# Reshaping a minibinder against an SsgA family regulator

A phenylalanine sits on a strand near the start of this target, its aromatic ring following a stretch rich in polar side chains. The protein is an SsgA family sporulation and cell division regulator from Pseudonocardia, and the candidate partner is a 77-residue minibinder.

Target sequence: MTENTKTDSVQQDMFAVLHGQETPLLTRWTYRADDPFAVMMSIARPSGRWIDWLISRDLVDEGLTAPAGIGDVRLTPFTDDEFDVLEVKIGDDEGFASLEFDRDLIERFLDATYEIVAAGAESTVIDVEAEIEKITNSCAG

Starting binder: MKIFYGIDKRVFRKFKRLVDEAAEEFGVDLEGDFDEEELEDVFSEALKKLGFEFDDEEYEELMYEIFIRNYLEYWRQ

Backbone model:
Amino acid sequence: MTENTKTDSVQQDMFAVLHGQETPLLTRWTYRADDPFAVMMSIARPSGRWIDWLISRDLVDEGLTAPAGIGDVRLTPFTDDEFDVLEVKIGDDEGFASLEFDRDLIERFLDATYEIVAAGAESTVIDVEAEIEKITNSCAG
Amino acid sequence: MKIFYGIDKRVFRKFKRLVDEAAEEFGVDLEGDFDEEELEDVFSEALKKLGFEFDDEEYEELMYEIFIRNYLEYWRQ
């Protein structure tokens, strides 16, 4: 009998404005309670293929109020005219794509994730001893 | 699972302008009498003007649903 595991999750579809492009990109932000420290940002290409980026939930939250991140994911809040924007830069040393999001939509997404797993409660969802046992078994091989 | 849809305010402002342009091109009075086919033609043209190209019918349906649903439910009400 297959157990119907219904992991609490949030999905929010929203557009990003890609720097240098006139056409907005459809993105999909996903949060799952069984991976409570991370959010998934998926970017739709016109061909229908999605490209996934895993981002720390804490990093996104920090980026809403101040520049955050120094690696492959960097977030910067700013206000453009009357719009509150979150810039998400993704990439590497060869180049970054700059995606601009409506910051209110990102805040709405995070609020929904916190209704599932509150900030600071992430470790209560993960069975730490079970995860340690997995690592120990892998190293024993 | 909670599923939300959102449209960027800057993107929506551009889309609304393109809808007005397409309506003028097609001779559709969005504040008067029109039928569903006229509205669909206007929205489809506005999406093309926005730059969307569709290779996948499922992706195309999703894009129409997102834009049209948000336009009718959020900005016309």

Every structure and outcome here is computed by a predictive model, with nothing measured at the bench. Each variant is made from the current lead and compared with it. The first lead is the starting binder, which the model cannot place reliably on the target.

## Lys9His/Asp55Asn

Predicted binding after Lys9His/Asp55Asn is about the same. The changes remove a full positive charge from the binder's first helix and a negative one from a loop. Neither version settles into a dependable pose, so there are no contacts to interpret, and the starting binder stays.

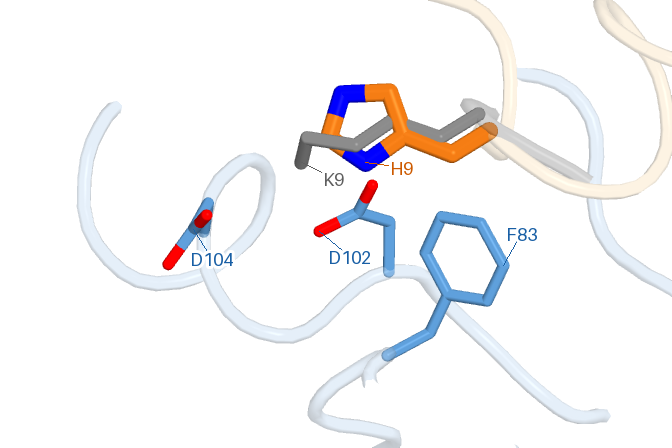
Lys9His near target Phe83, Asp102 and Asp104, with the old side chain gray, the new one orange and target residues blue. These views use one predicted model apiece and draw its polar contacts as dashes; the text counts only contacts that most of the models share.

## Phe4Tyr/Ile66Val

Phe4Tyr/Ile66Val seems to help modelled binding and becomes the current lead. A defined pose emerges: Tyr4, on the binder's strand, lies against target Val10, Gln12 and Ala112 and makes backbone hydrogen bonds with Gln11 and Asp13, as paired strands do. Val66, in the third helix, meets target Phe15. Either the added hydroxyl or the smaller valine could be responsible, or both.

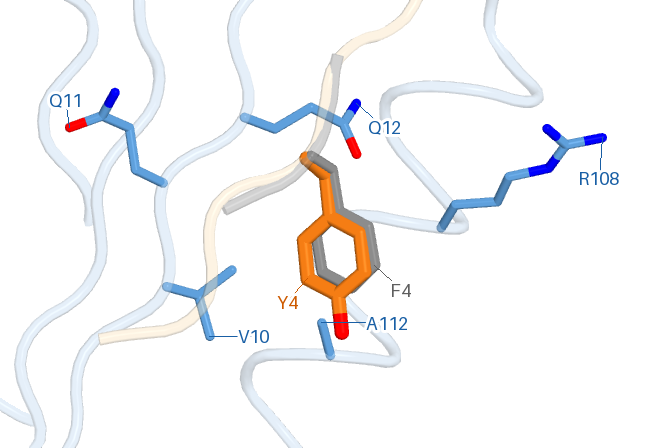
Phe4Tyr among target Val10, Gln11, Gln12, Arg108 and Ala112.

## Lys2Arg

Carrying Lys2Arg, the predicted complex appears about as stable as the current lead. This strand position keeps its backbone hydrogen bonds to target Ser9 and Gln11, and arginine adds a salt bridge to Glu115. Exposed charge pairs compete with water, which may explain the lack of benefit. The change is not kept.

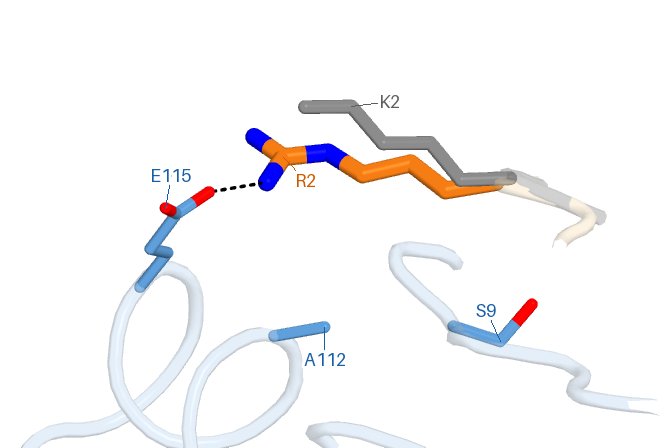
Lys2Arg beside target Ser9, Ala112 and Glu115.

## Leu50Lys/Phe67Met

Predicted binding after Leu50Lys/Phe67Met is far weaker, and the pair is dropped. In the lead, Leu50 of the second helix rests on target Pro24, and Phe67 of the third on target Phe15. The variant has no reliable pose. Adding charge at one nonpolar contact and removing a ring from the other are both plausible causes.

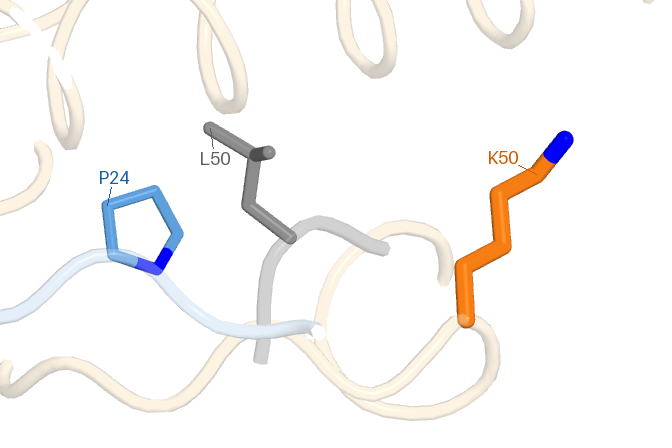
Leu50Lys near target Pro24, with the variant laid onto the earlier design's pose.

## Met1Tyr/Val11Ala

Met1Tyr/Val11Ala seems to hurt modelled binding and is discarded. The lead's terminal Met1 touches target Ser9, while Val11 in its first helix meets target Pro24. With a bulky ring at the terminus and only a methyl at position 11, the binder's placement becomes uncertain. The two effects cannot be separated.

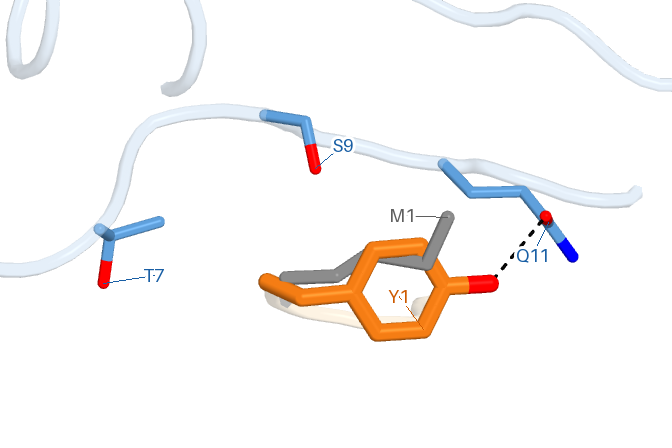
Met1Tyr beside target Thr7, Ser9 and Gln11.

## Lys2Arg/Glu53Val/Met63Val

With Lys2Arg/Glu53Val/Met63Val, the predicted complex appears more stable, and all three changes carry forward. Arg2 again pairs with target Glu115. Loop residue Val53 grazes target Pro46, where glutamate had no lasting contact, and Val63 in the third helix keeps methionine's contact with target Phe15.

Elsewhere, binder Gly6 gains a backbone hydrogen bond to target Phe15, and binder Asp56 settles against target Ser47 and Gly48. Since Lys2Arg alone is neutral, the gain probably involves one or both valines.

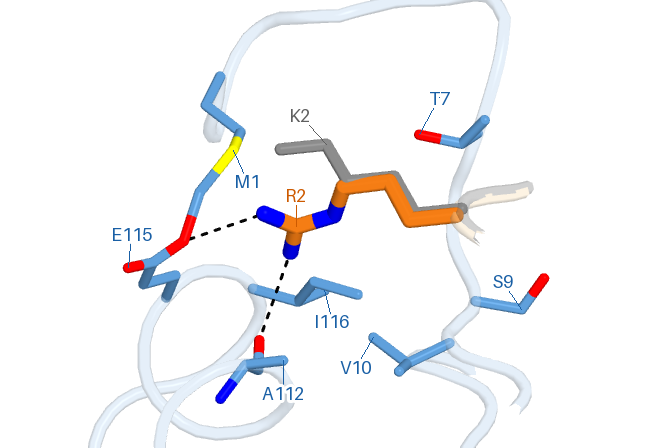
Lys2Arg with target residues including Ser9, Val10, Glu115 and Ile116.

## Arg2Trp/Arg13Tyr

Predicted binding after Arg2Trp/Arg13Tyr is weaker, so both arginines stay. Trp2 preserves the strand pairing and spreads over target Val10, Ala112, Glu115 and Ile116, but gives up the salt bridge. In the first helix, Tyr13 still meets target Phe83 but loses arginine's bridge to Glu82. Extra aromatic surface apparently does not repay the lost charge pairing.

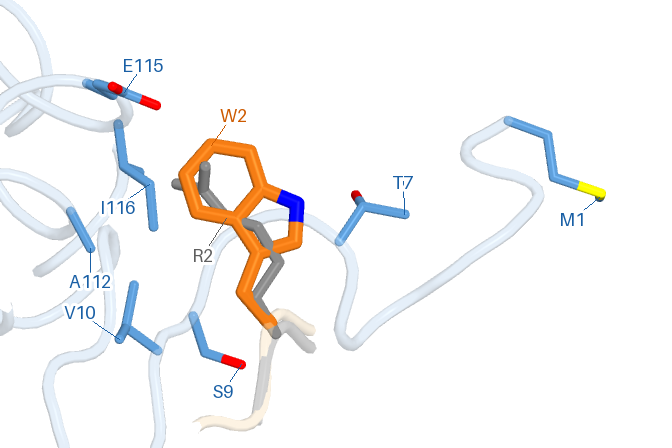
Arg2Trp with target residues including Val10, Ala112, Glu115 and Ile116.

## Ile3Val

Ile3Val seems neutral for modelled binding and is not adopted. Both side chains only brush target Gln11, so trimming a carbon from this strand position probably costs little. Binder Met1 gains contact with target Ser9, to no evident advantage.

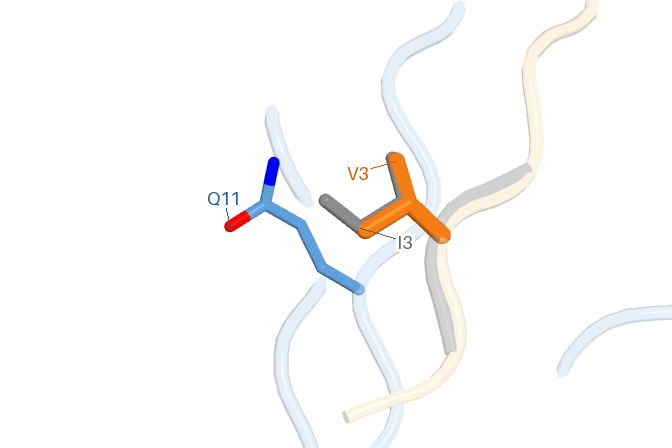
Ile3Val next to target Gln11.

## Arg10His/Tyr59Glu/Tyr74Phe

Carrying Arg10His/Tyr59Glu/Tyr74Phe, the predicted complex appears far less stable, and the lead stands. Arg10, in the first helix, bridges to target Asp80 and Glu100 and leans on Phe83. In the third helix, Tyr59 covers target Leu26, Ala44, Arg45 and Pro46, whereas Tyr74 only skims Arg108.

The variant has no trustworthy pose. A short, mostly neutral histidine at 10 and an acid replacing the ring at 59 are the likelier culprits, though neither is tested alone.

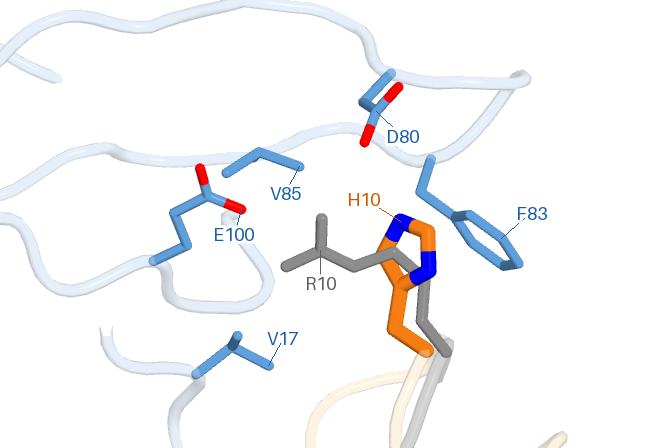
Arg10His among target Val17, Asp80, Phe83, Val85 and Glu100.

## Leu50Met

Predicted binding after Leu50Met is about the same, and leucine stays. Methionine reproduces both the backbone hydrogen bond to target Thr23 and the contact with Pro24, suggesting that either nonpolar side chain fits here.

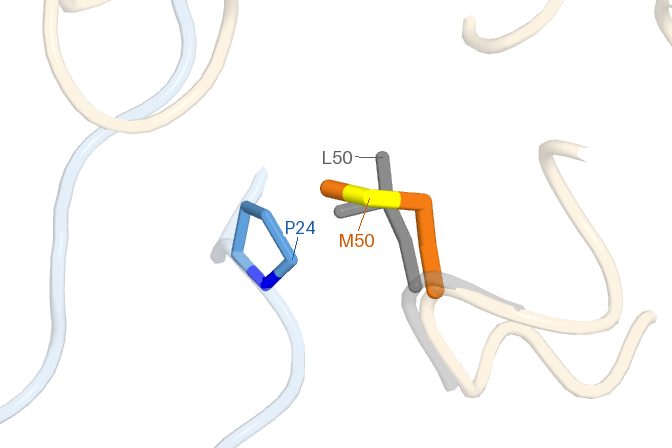
Leu50Met against target Pro24.

## Val11Asn

Val11Asn seems to help modelled binding and joins the lead. Valine's contact with target Pro24 gives way to a light touch between asparagine and target Val17. The binder's own Phe15 now meets Pro24, its Val63 reaches target Leu26 and its Val66 reaches target Asp13, while its Gly51 loses a hydrogen bond to target Thr23. The benefit may come from this resettling more than from the polar side chain's own contact.

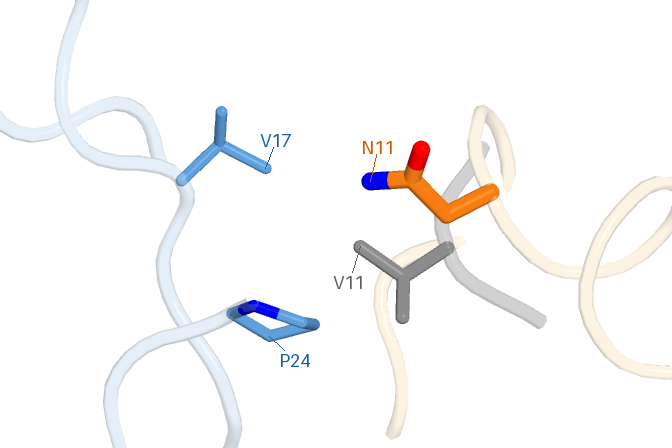
Val11Asn with target Val17 and Pro24.

## Tyr5Arg/Asp8Asn

With Tyr5Arg/Asp8Asn, the predicted complex appears far less stable, and neither change is kept. On the strand, Tyr5 lies against target Asp13, which arginine hardly reaches despite its opposite charge. Loop residue Asp8 skims target Val17, Glu100 and Asp102, while neutral asparagine sits more firmly against Asp102.

Binder Asn11 takes over target Pro24 from binder Phe15, and binder Val63 loses target Leu26. Poorer packing may contribute, but these shifts do not clearly explain so large a drop.

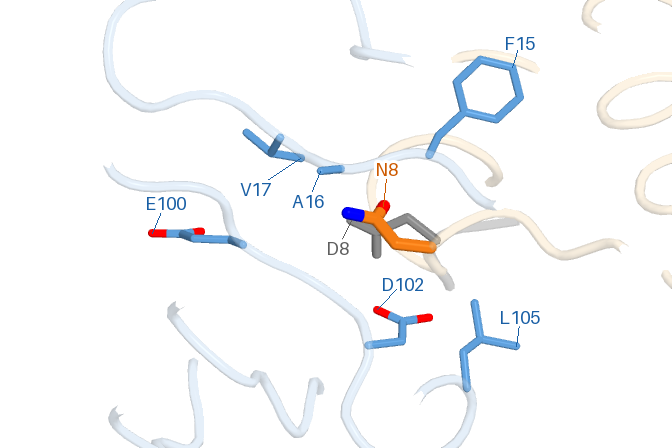
Asp8Asn with target residues including Val17, Glu100 and Asp102.

## Arg2Gln/Arg10Glu/Asp56Asn

Predicted binding after Arg2Gln/Arg10Glu/Asp56Asn is far weaker, with no dependable pose, and the variant is dropped. Gln2 removes the charge that pairs with target Glu115, and Glu10 puts an acid where arginine faced target Asp80 and Glu100. Asn56 alters a loop residue that shares a backbone hydrogen bond with target Pro46 and touches Ser47 and Gly48. Repulsion at position 10 is a plausible cause, though not an isolated one.

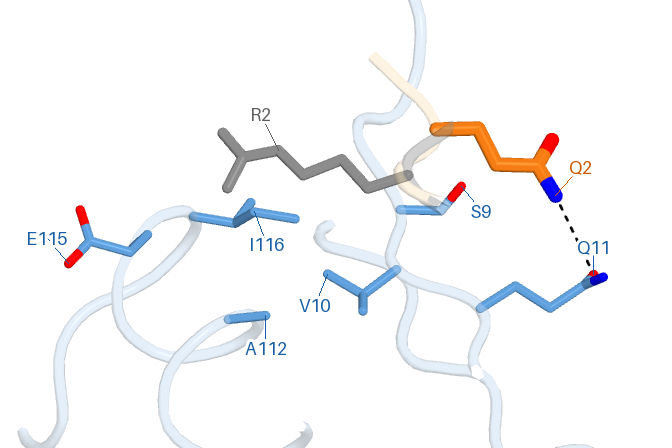
Arg2Gln with target residues including Ser9, Gln11 and Glu115.

## Leu62Asp

Leu62Asp seems to help modelled binding and is carried forward. Leucine, in the third helix, lies against target Leu26 and Trp50. Aspartate trades that packing for a salt bridge with target Arg28, while also coming close to the like-charged Asp13. The bridge apparently outweighs this repulsion and the loss of contacts from binder Phe15 to target Pro24 and from binder Val66 to target Leu26.

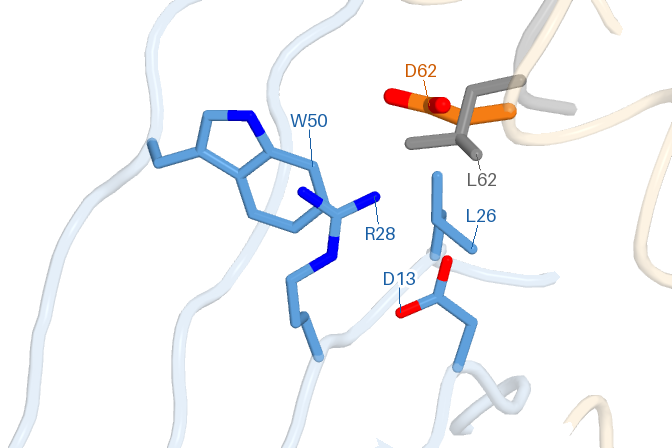
Leu62Asp among target Asp13, Leu26, Arg28 and Trp50.

## Val63Ala

Carrying Val63Ala, the predicted complex appears far less stable, so valine stays. Its branched side chain touches target Phe15 and Leu26, and with alanine the model can no longer place the binder reliably. This lone change shows how much the position matters, probably because a methyl cannot fill the nonpolar space.

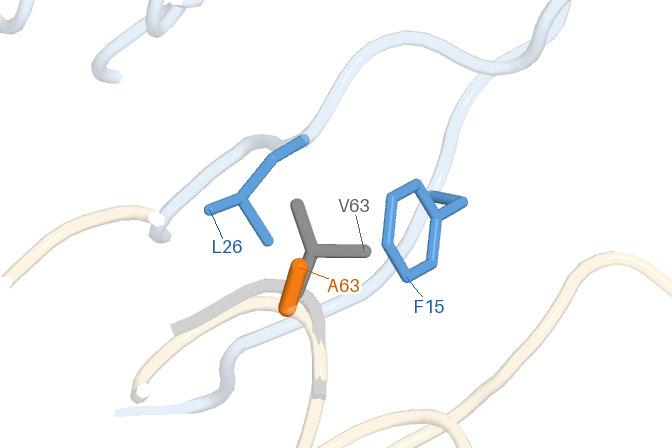
Val63Ala beside target Phe15 and Leu26.

## Glu37Lys/Leu50Met

Predicted binding after Glu37Lys/Leu50Met is stronger, making this the current lead. Position 37, in the second helix, has no persistent target contact with either charge. Met50 rests on target Pro24, where this lead's leucine instead made a backbone hydrogen bond to Thr23, and binder Arg13 regains its bridge to target Glu82.

Leu50Met was neutral in an earlier lead. The gain could reflect its altered surroundings or a longer-range attraction between lysine and this acidic target.

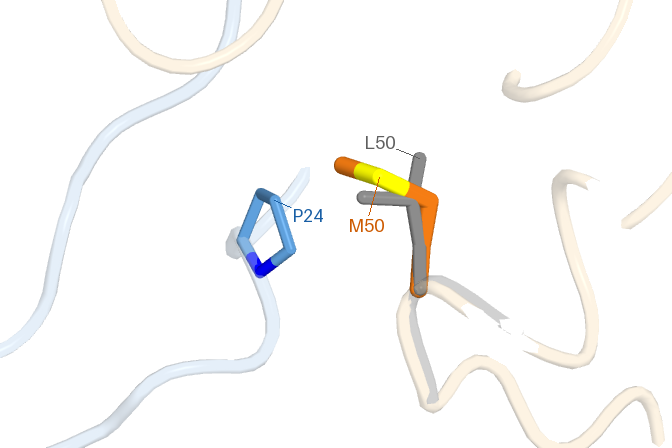
Leu50Met next to target Pro24.

## Met1Ile/Met50Arg

Met1Ile/Met50Arg seems to hurt modelled binding badly and is rejected. Ile1 still touches target Ser9. Arg50 keeps target Pro24 and adds hydrogen bonds to Glu22 and Thr23, while binder Arg10 gains target Glu100 and binder Arg13 gains target Phe83. However, binder Phe67 leaves target Phe15. That loss, or the cost of holding a charge against proline, may outweigh the new contacts.

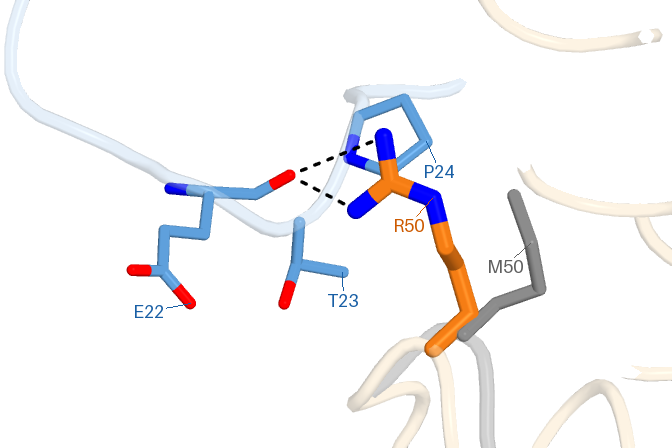
Met50Arg beside target Glu22, Thr23 and Pro24.

## Met1Pro/Ile3Val/Lys14Pro

With Met1Pro/Ile3Val/Lys14Pro, the predicted complex appears far less stable, and the lead stands. Pro1 loosens the contact with target Ser9, and Val3, earlier neutral alone, still brushes Gln11. Pro14 loses lysine's salt bridge to target Glu22 and may distort the first helix, since proline cannot donate a backbone hydrogen bond.

Binder Ile7 also leaves target Phe15. New contacts from binder Tyr4 to target Ala112 and binder Arg10 to target Glu100 evidently do not compensate.

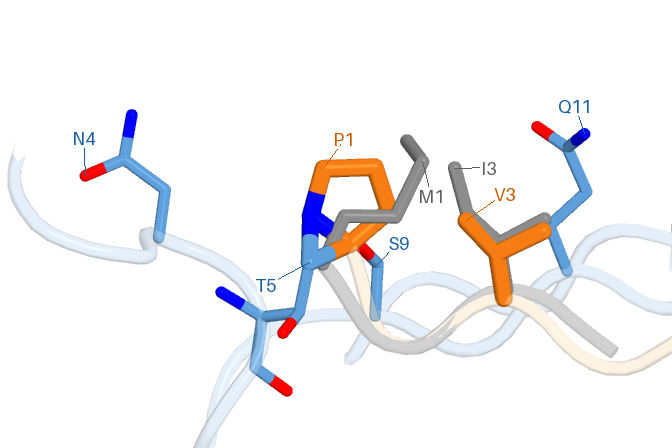
Met1Pro/Ile3Val near target Asn4, Thr5, Ser9 and Gln11.

## Ala23Gly

Predicted binding after Ala23Gly is about the same, and alanine stays. Neither residue makes lasting contact with the target from this spot in the first helix. Glycine tends to loosen helices, but no clear penalty shows here.

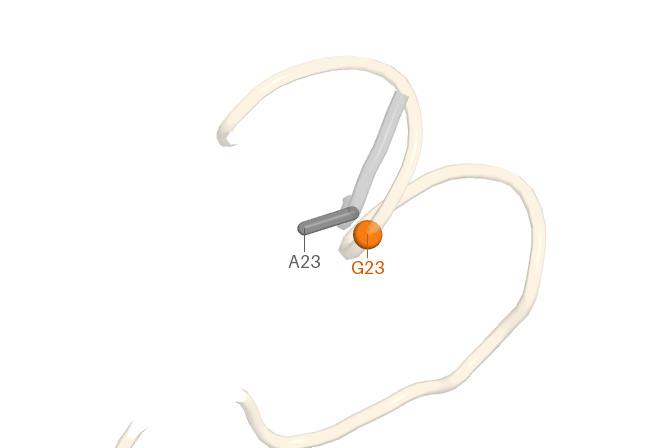
Ala23Gly, with no target residue close enough to be drawn.

## The resulting design

The best design overall is the lead reached with Glu37Lys/Leu50Met, which also carries Lys2Arg, Phe4Tyr, Val11Asn, Glu53Val, Leu62Asp, Met63Val and Ile66Val. Its predicted binding is far better than the starting binder's, and its interface is modelled with confidence.

Final binder: MRIYYGIDKRNFRKFKRLVDEAAEEFGVDLEGDFDEKELEDVFSEALKKMGFVFDDEEYEEDVYEVFIRNYLEYWRQ

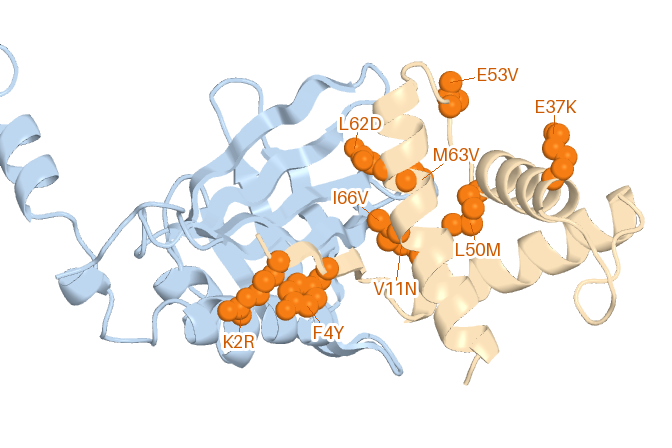
The final complex, with the target pale blue, the binder pale orange and side chains that differ from the start as orange spheres.

## What this target wants

The predictions favor a binder strand that pairs with target Ser9, Gln11 and Asp13 through the backbones of positions 2, 4 and 6. Beside it, they favor nonpolar cover for target Phe15, supplied by binder Ile7, Phe52, Val63, Val66 and Phe67. Binder Tyr59 extends that surface over target Leu26 and Pro46, and leucine or methionine at 50 suits target Pro24.

Around this core, the model prefers complementary charges: binder Arg2, Arg10, Arg13 and Lys14 face target Glu115, Asp80, Glu82 and Glu22, respectively, and binder Asp62 faces target Arg28. Asp62 and Asn11 each improve predicted binding as a lone change.

The clearest thing to avoid is shrinking binder Val63 to alanine. Combined changes also argue, less directly, against a positive charge at 50, acids at 10 or 59, losing the rings at 5 or 67, and proline in the first helix.